# Reshaping a minibinder's interface with a DUF1493 protein

Target, a DUF1493 domain-containing protein: MKLAADLPDTPTLRELLQLLHEEIGLPEHKTISLKTAINADLGCNGADARHLMEALEERFGLELTDYDAYRYFQPAGNDPHLKRKAKGRESKVPLTIGMLYAAISSGHWDTQELEA

Starting minibinder, 73 residues: SKLERLKKFIEVIKKLVPGMDAIYEKRRKHHEKEHGGKFSEEEFKKEFRAFFMRRLNFLMDDEQLALFKELIQ

Predicted complex (target, then binder):
């Protein structure tokens, strides 16, 4: 994988990138940065998102009480209440590698702090 | 057969995408652990194919995609 020159070179970030590669795969042809969104840019969704977040919690001891999967990821099987046009255009908040790194470094998910 | 096509699909993506072999084996180990004595190699391969298809355009560049489409048919 190609890494942006300004990525922090820390043991924690290296471990996070290894986990991301193992769980969802990181492209060889794209540059990875703290601004890379695992949902919008890497295609993580539904069941794979659930697996990834469980792995993050297990690997890093990350407290996920404030984490809301619907904020970032499409649910498996699509919400049956979605109107075809309107619901298909609802955007999810990008979940960046930087947000994951910050959450791991603090040990817990805080939606307001991570998205600020 | 469906199983033979599934095996071919997996062999092609392992060939075309660097590092996919390692991801396959790691996910296989997790799936085995999760299912215990109920593990099915065929069910795992189906899940892995679905995983890859969801990320096809994110994991492959244009040359890889073109070759993949040619080899899979």
């Amino acid at each position: 994988m190609k890494l942006a020159a300004d990525l922090p070179d820390t043991p924690t970030l290296r471990e996070l990138l290894q986990l991301l590669h193992e769980e969802i795969g990181l492209p060889e042809h794209k540059t990875i940065s703290l601004k890379t969104a695992i949902n919008a840019d890497l295609g993580c969704n539904g069941a794979d998102a659930r697996h990834l977040m469980e792995a993050l919690e297990e690997r890093f001891g990350l407290e996920l009480t404030d984490y809301d999967a619907y904020r970032y990821f499409q649910p498996a099987g699509n919400d049956p209440h979605l109107k075809r046009k309107a619901k298909g255009r609802e955007s999810k908040v990008p979940l960046t590698i930087g947000m994951l790194y910050a959450a791991i470094s603090s040990g817990h998910w805080d939606t307001q702090e991570l998205e600020a | 057969s469906k199983l033979e096509r599934l095996k071919k699909f997996i062999e092609v993506i392992k060939k075309l995408v660097p590092g996919m072999d390692a991801i396959y084996e790691k996910r296989r180990k997790h799936h085995e652990k999760e299912h215990g004595g109920k593990f099915s190699e065929e069910e795992f391969k189906k899940e892995f194919r679905a995983f890859f298809m969801r990320r096809l355009n994110f994991l492959m560049d244009d040359e890889q995609l073109a070759l993949f489409k040619e080899l899979i048919q």

The site centred on a largely acidic helical stretch of the target (H21 to I24) and the loop after it (G25 to K30). Nearby lay a second loop (D41 to C44) and helical residues including D48, R50 and H51. The binder faced this surface mainly with its second and third helices.

All structures and binding outcomes here were predicted from modelled complexes, not measured. Each round made substitutions in the best design so far, called the parent, and was judged against it.

## Round 1: I23->T/R55->Y

Binder I23, in helix 2, rested against target H21. Binder R55, in helix 3, hydrogen-bonded to the backbone of target I24, formed a salt bridge with D48 and lay against both. The I23->T/R55->Y variant, modelled with the target, was seemingly a much weaker binder.

No reliable pose emerged, and this round alone could not separate the two substitutions. The parent was kept.

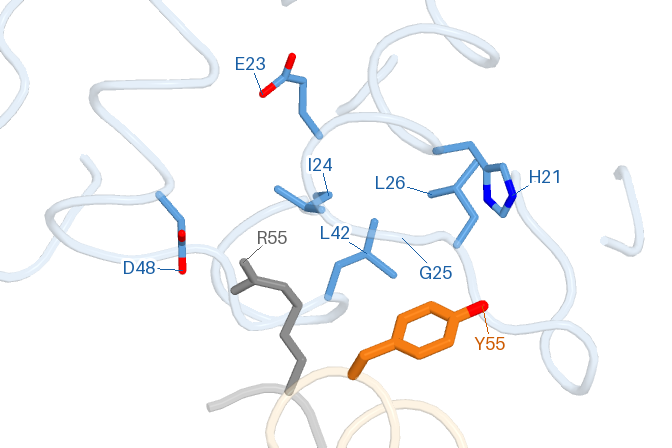
R55->Y, overlaid on the parent's pose near target I24 and D48, with the old side chain gray, the new one orange and target residues blue. Dashes in these pictures mark polar contacts in a single prediction; the discussion ignores those that don't recur across predictions.

## Round 2: R55->Y

Here only R55, the binder's link to target I24 and D48, was replaced. With R55->Y, the binder was predicted to hold the target far less tightly.

Its placement was again uncertain, so this substitution was damaging enough on its own. Tyrosine probably could not reproduce the hydrogen bonding and charge of arginine's flexible side chain.

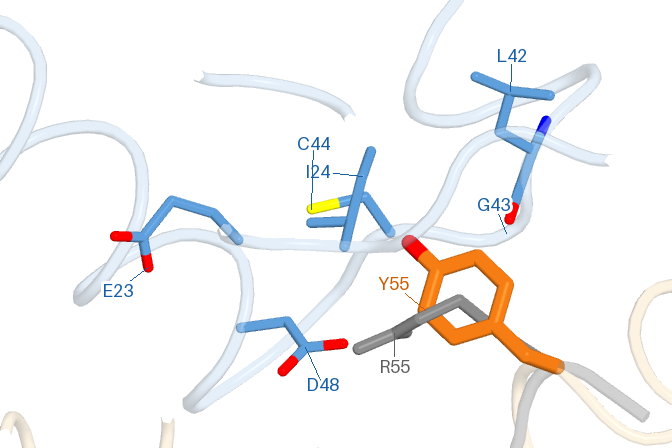
R55->Y beside target I24, L42 and D48.

## Round 3: R54->H

Binder R54, in helix 3, also formed a salt bridge with target D48. R54->H weakened predicted binding.

The variant gave no trustworthy pose and was dropped. Histidine is shorter than arginine and mostly uncharged at neutral pH, so it likely made a poorer partner for the aspartate.

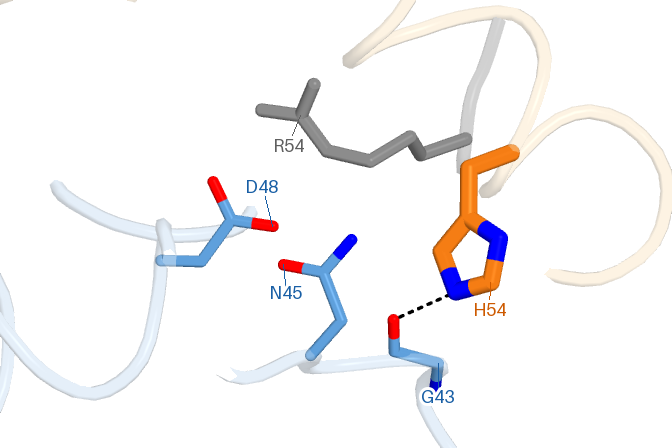
R54->H beside target G43, N45 and D48.

## Round 4: F58->T

Binder F58, in helix 3, lay across target loop residues D41, L42 and G43. Once F58->T was made, binding was expected to fall sharply relative to the parent.

The new contacts could not be established. A small, polar threonine presumably could not cover the loop as the broad aromatic ring had.

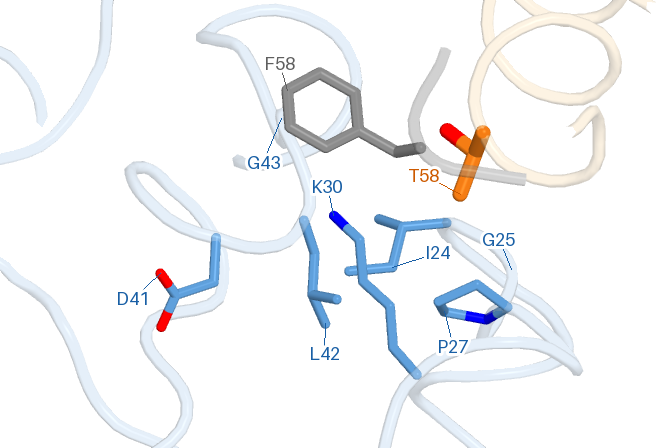
F58->T beside target D41, L42 and G43.

## Round 5: I23->V

This substitution trimmed one carbon from binder I23, which touched target H21. When I23->V was introduced into the parent, predicted binding improved.

V23 now met target I24, and contacts shifted along helix 2. Binder H30 gained a hydrogen bond to target E23 and contact with H51. Binder K26 moved its packing from target E22 to E23, while binder R27 lost its hydrogen bond to the E23 backbone. The smaller side chain may have let the helix settle more favorably. This variant became the parent.

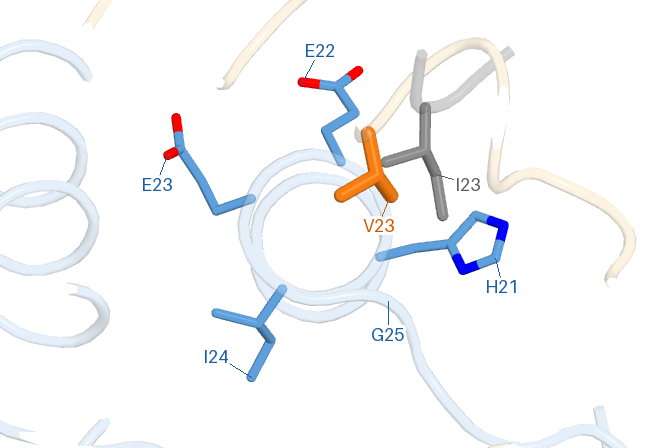
I23->V beside target H21, E22 and I24.

## Round 6: R55->M

In the new parent, binder R55 hydrogen-bonded to the backbone of target I24, G25 and L42 and leaned on I24 and G43. The modelled R55->M variant was seemingly a far weaker binder.

It had no dependable pose. Methionine is long and flexible but cannot donate side-chain hydrogen bonds. Together with the tyrosine result, this suggested that arginine's guanidinium tip mattered more than bulk.

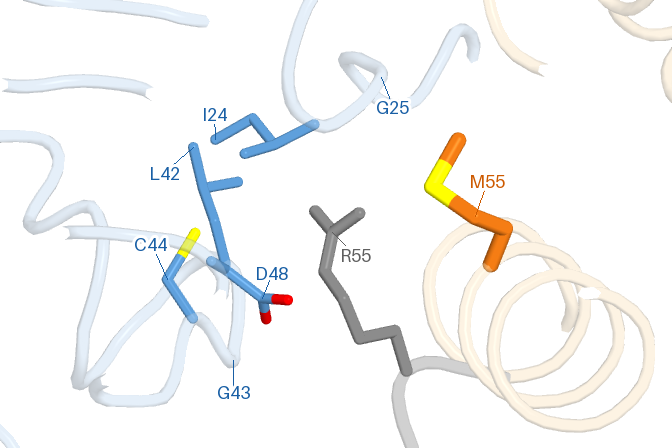
R55->M, overlaid on the parent's pose near target I24, G25 and L42.

## Round 7: K26->T

Binder K26, in helix 2, formed salt bridges with target E22 and E23 but also sat near the positive target R59. With K26->T, the binder appeared to bind more tightly in the model.

T26 hydrogen-bonded to the backbone of target E22 and nestled against both glutamates. A compact fit and relief from charge repulsion may have outweighed the lost salt bridges. T26 was carried forward.

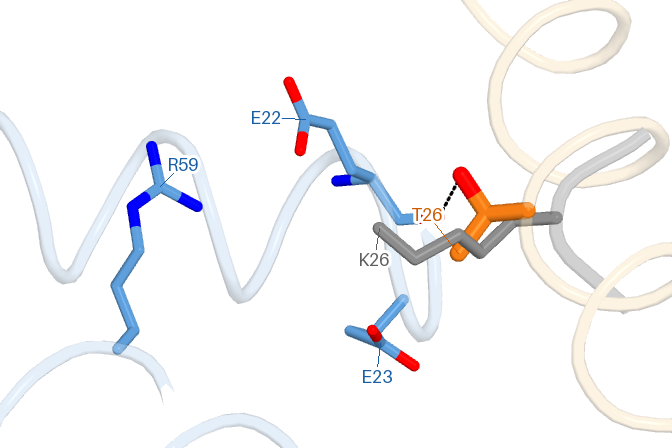
K26->T beside target E22, E23 and R59.

## Round 8: E34->D

Binder E34, in helix 2, formed a salt bridge with target R50 and both touched and hydrogen-bonded to H51. E34->D strengthened computed binding.

D34 kept the polar interactions but no longer packed against target H51, and binder V23 lost contact with target I24. The contacts did not explain the gain, though a shorter side chain may cost less entropy to hold still. D34 joined the parent.

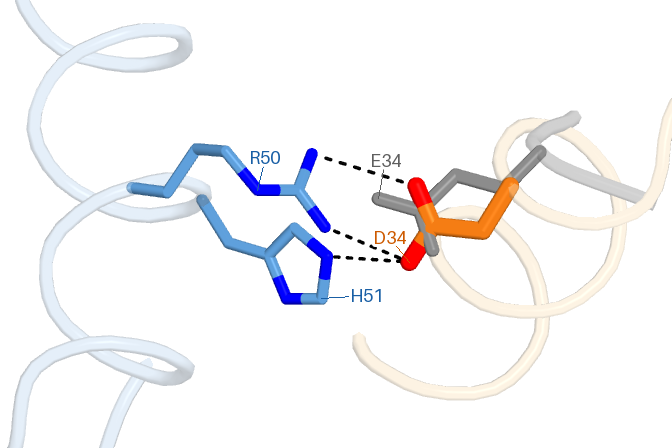
E34->D beside target R50 and H51.

## Round 9: H30->N/D61->E

Binder H30, in helix 2, lay against target E23 and H51 and hydrogen-bonded to E23. Binder loop residue D61 touched target H29. Once H30->N/D61->E was made, binding was expected to drop far below the parent's.

N30 kept the hydrogen bond and the H51 contact but lost the packing against E23, while E61 still reached H29. Binder G19 and V23 gained contacts with target H21, and V23 left target E22. These modest shifts did not clearly explain so large a loss, and neither substitution could be singled out.

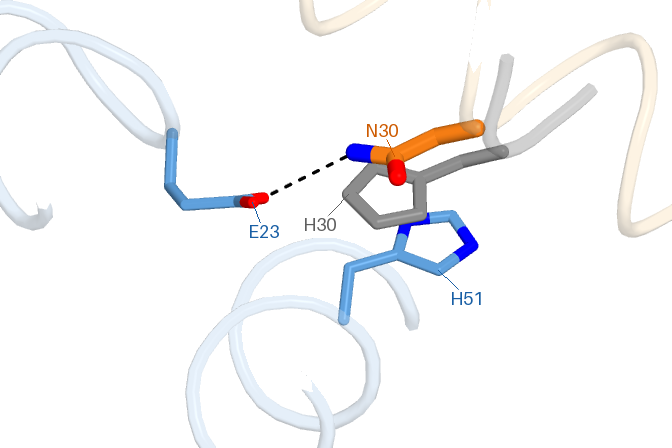
H30->N beside target E23 and H51.

## Round 10: N57->P

Binder N57, late in helix 3, only grazed target K30. When N57->P was introduced, predicted binding held roughly steady.

P57 made no lasting target contact. Binder L59 gained contact with target L26, while binder T26 lost its hydrogen bond to target E22 and binder F58 drew away from target D41. These changes may have offset one another, and the parent stayed as it was.

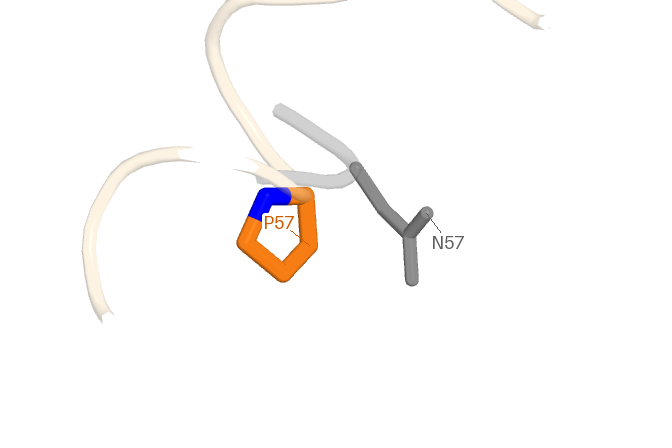
N57->P, with no target residue near enough to draw.

## Round 11: N57->F/F58->L

Binder N57 brushed target K30, while its neighbor F58 covered target D41, L42 and G43. The N57->F/F58->L variant, modelled in the complex, seemed a much weaker binder.

F57 found no stable partner, and L58 reached only L42. Binder P18 and L59 also lost their respective contacts with target E28 and G25. Reduced loop coverage would agree with round 4, but F57 may have contributed too.

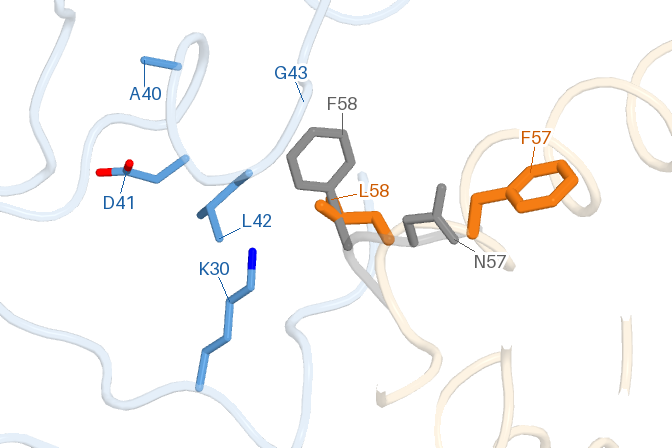
N57->F/F58->L near target K30, D41, L42 and G43.

## Round 12: L59->V

Binder L59, in helix 3, sat against target G25. With L59->V, the binder was predicted to bind much less tightly.

No convincing pose was found. Glycine leaves its backbone open to close packing, and valine may have been too short to reach it. Valine's branching near the backbone also suits helices less well.

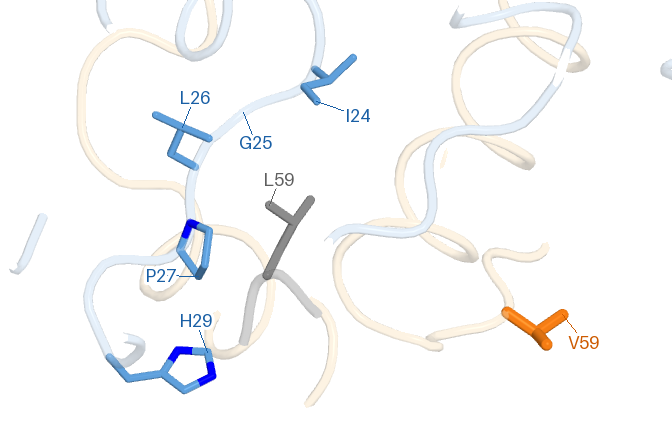
L59->V, overlaid on the parent's pose near target G25, L26 and P27.

## Round 13: R27->M

Binder R27, in helix 2, formed a salt bridge with target D48. R27->M greatly weakened predicted binding.

M27 made no persistent target contact, and binder V23 parted from target E22. Methionine apparently removed a polar interaction and offered this acidic patch nothing in return.

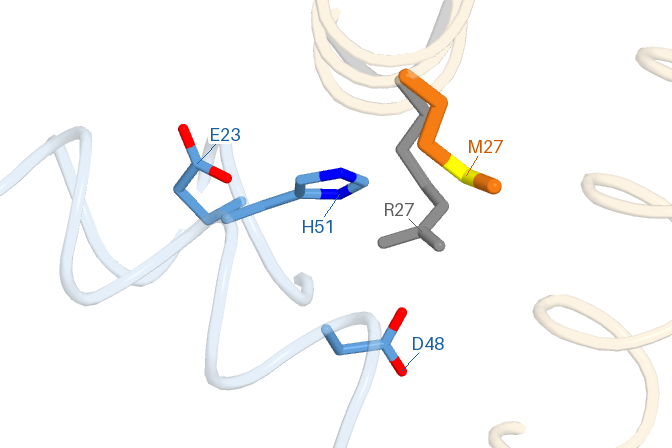
R27->M near target E23, D48 and H51.

## Round 14: T26->Y

Binder T26 fitted against target E22 and E23 and hydrogen-bonded to the E22 backbone. Once T26->Y was made, binding was expected to decrease steeply relative to the parent.

The variant could not be placed reliably. Since flexible lysine and compact threonine had both been accommodated, tyrosine's rigid ring was perhaps too bulky here.

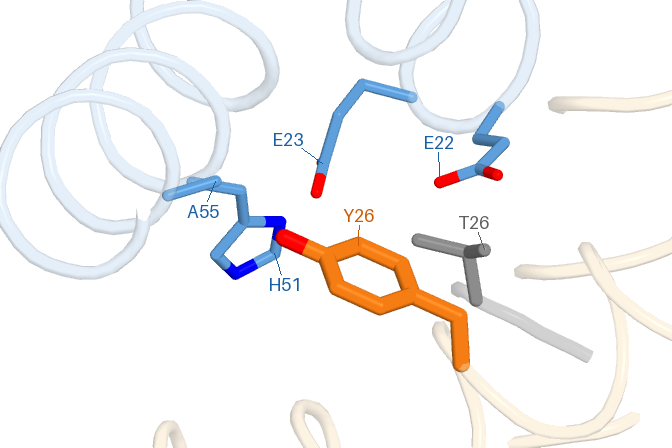
T26->Y, overlaid on the parent's pose near target E22, E23 and H51.

## Round 15: R27->Q/N57->P

Binder R27 paired with target D48, and binder N57 lightly touched target K30. When R27->Q/N57->P was introduced into the parent, predicted binding improved.

Q27 hydrogen-bonded to the backbone of target E23, while P57 had no regular target partner. Binder L59 extended its contacts to target L26 and P27. Binder T26 lost its hydrogen bond to target E22, and binder F51 left target I24.

N57->P alone had changed little in this same parent, which pointed to Q27, possibly helped by the proline. Arginine and glutamine can donate side-chain hydrogen bonds and methionine cannot, so that ability probably mattered more than charge. Both substitutions were kept.

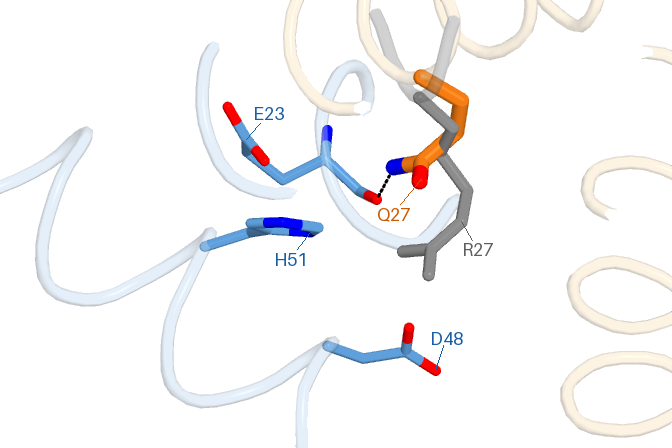
R27->Q near target E23, D48 and H51.

## Round 16: L67->K

Binder L67, in helix 4, had no sustained contact with the target. The modelled L67->K variant seemed about equal to the parent as a binder.

K67 did not engage the target either, which likely explained the lack of effect. The substitution was not adopted.

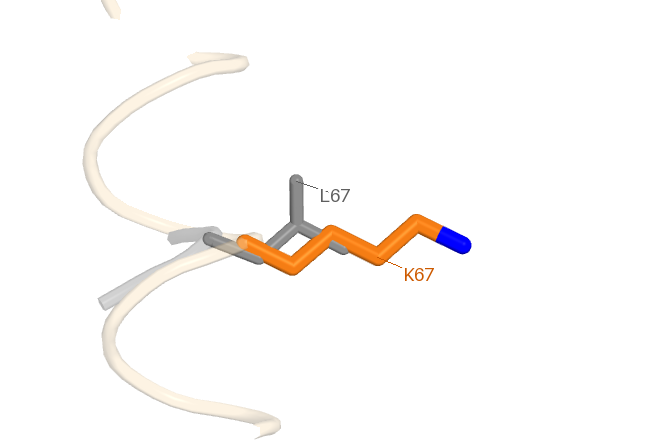
L67->K, with no target residue near enough to draw.

## The resulting design

The best design came from round 15 and carried I23->V/K26->T/R27->Q/E34->D/N57->P. It was predicted to bind far better than the starting design, with a confidently modelled interface.

Final sequence: SKLERLKKFIEVIKKLVPGMDAVYETQRKHHEKDHGGKFSEEEFKKEFRAFFMRRLPFLMDDEQLALFKELIQ

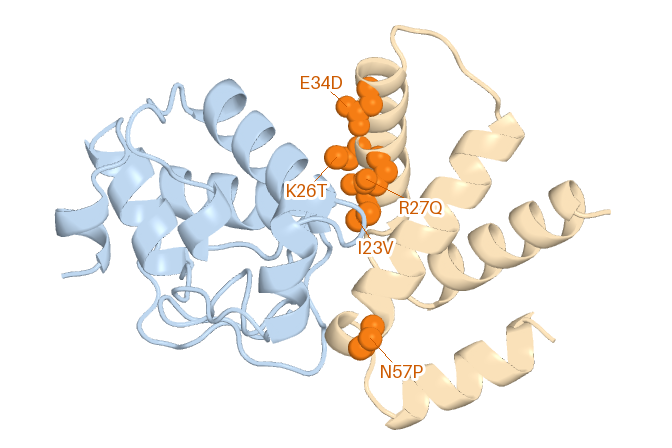
The final complex, with the target pale blue, the binder pale orange and side chains that differ from the start as orange spheres.

## What this target wants from a binder

On binder helix 3, the predictions favored the original interface residues: R54 to pair with target D48, R55 to hydrogen-bond to the backbone of target I24 and L42, aromatic F58 over target L42 and G43, and L59 along target G25 to P27. Every variant that replaced one of these was predicted to bind more weakly.

On binder helix 2, they favored shorter side chains: a small hydrophobic V23, a compact T26 against target E22 and E23, a hydrogen-bond donor such as Q27 for the target E23 backbone, and an acidic D34 facing target R50 and H51. Binder H30 spanned target E23 and H51, and binder K33 paired with target E58, though neither was tested on its own.

The predictions argued against a bulky ring at binder position 26, tyrosine at 55, methionine at 27 or 55, and smaller side chains at 54, 58 or 59. Proline at 57 and lysine at 67, both without steady target contacts, were tolerated.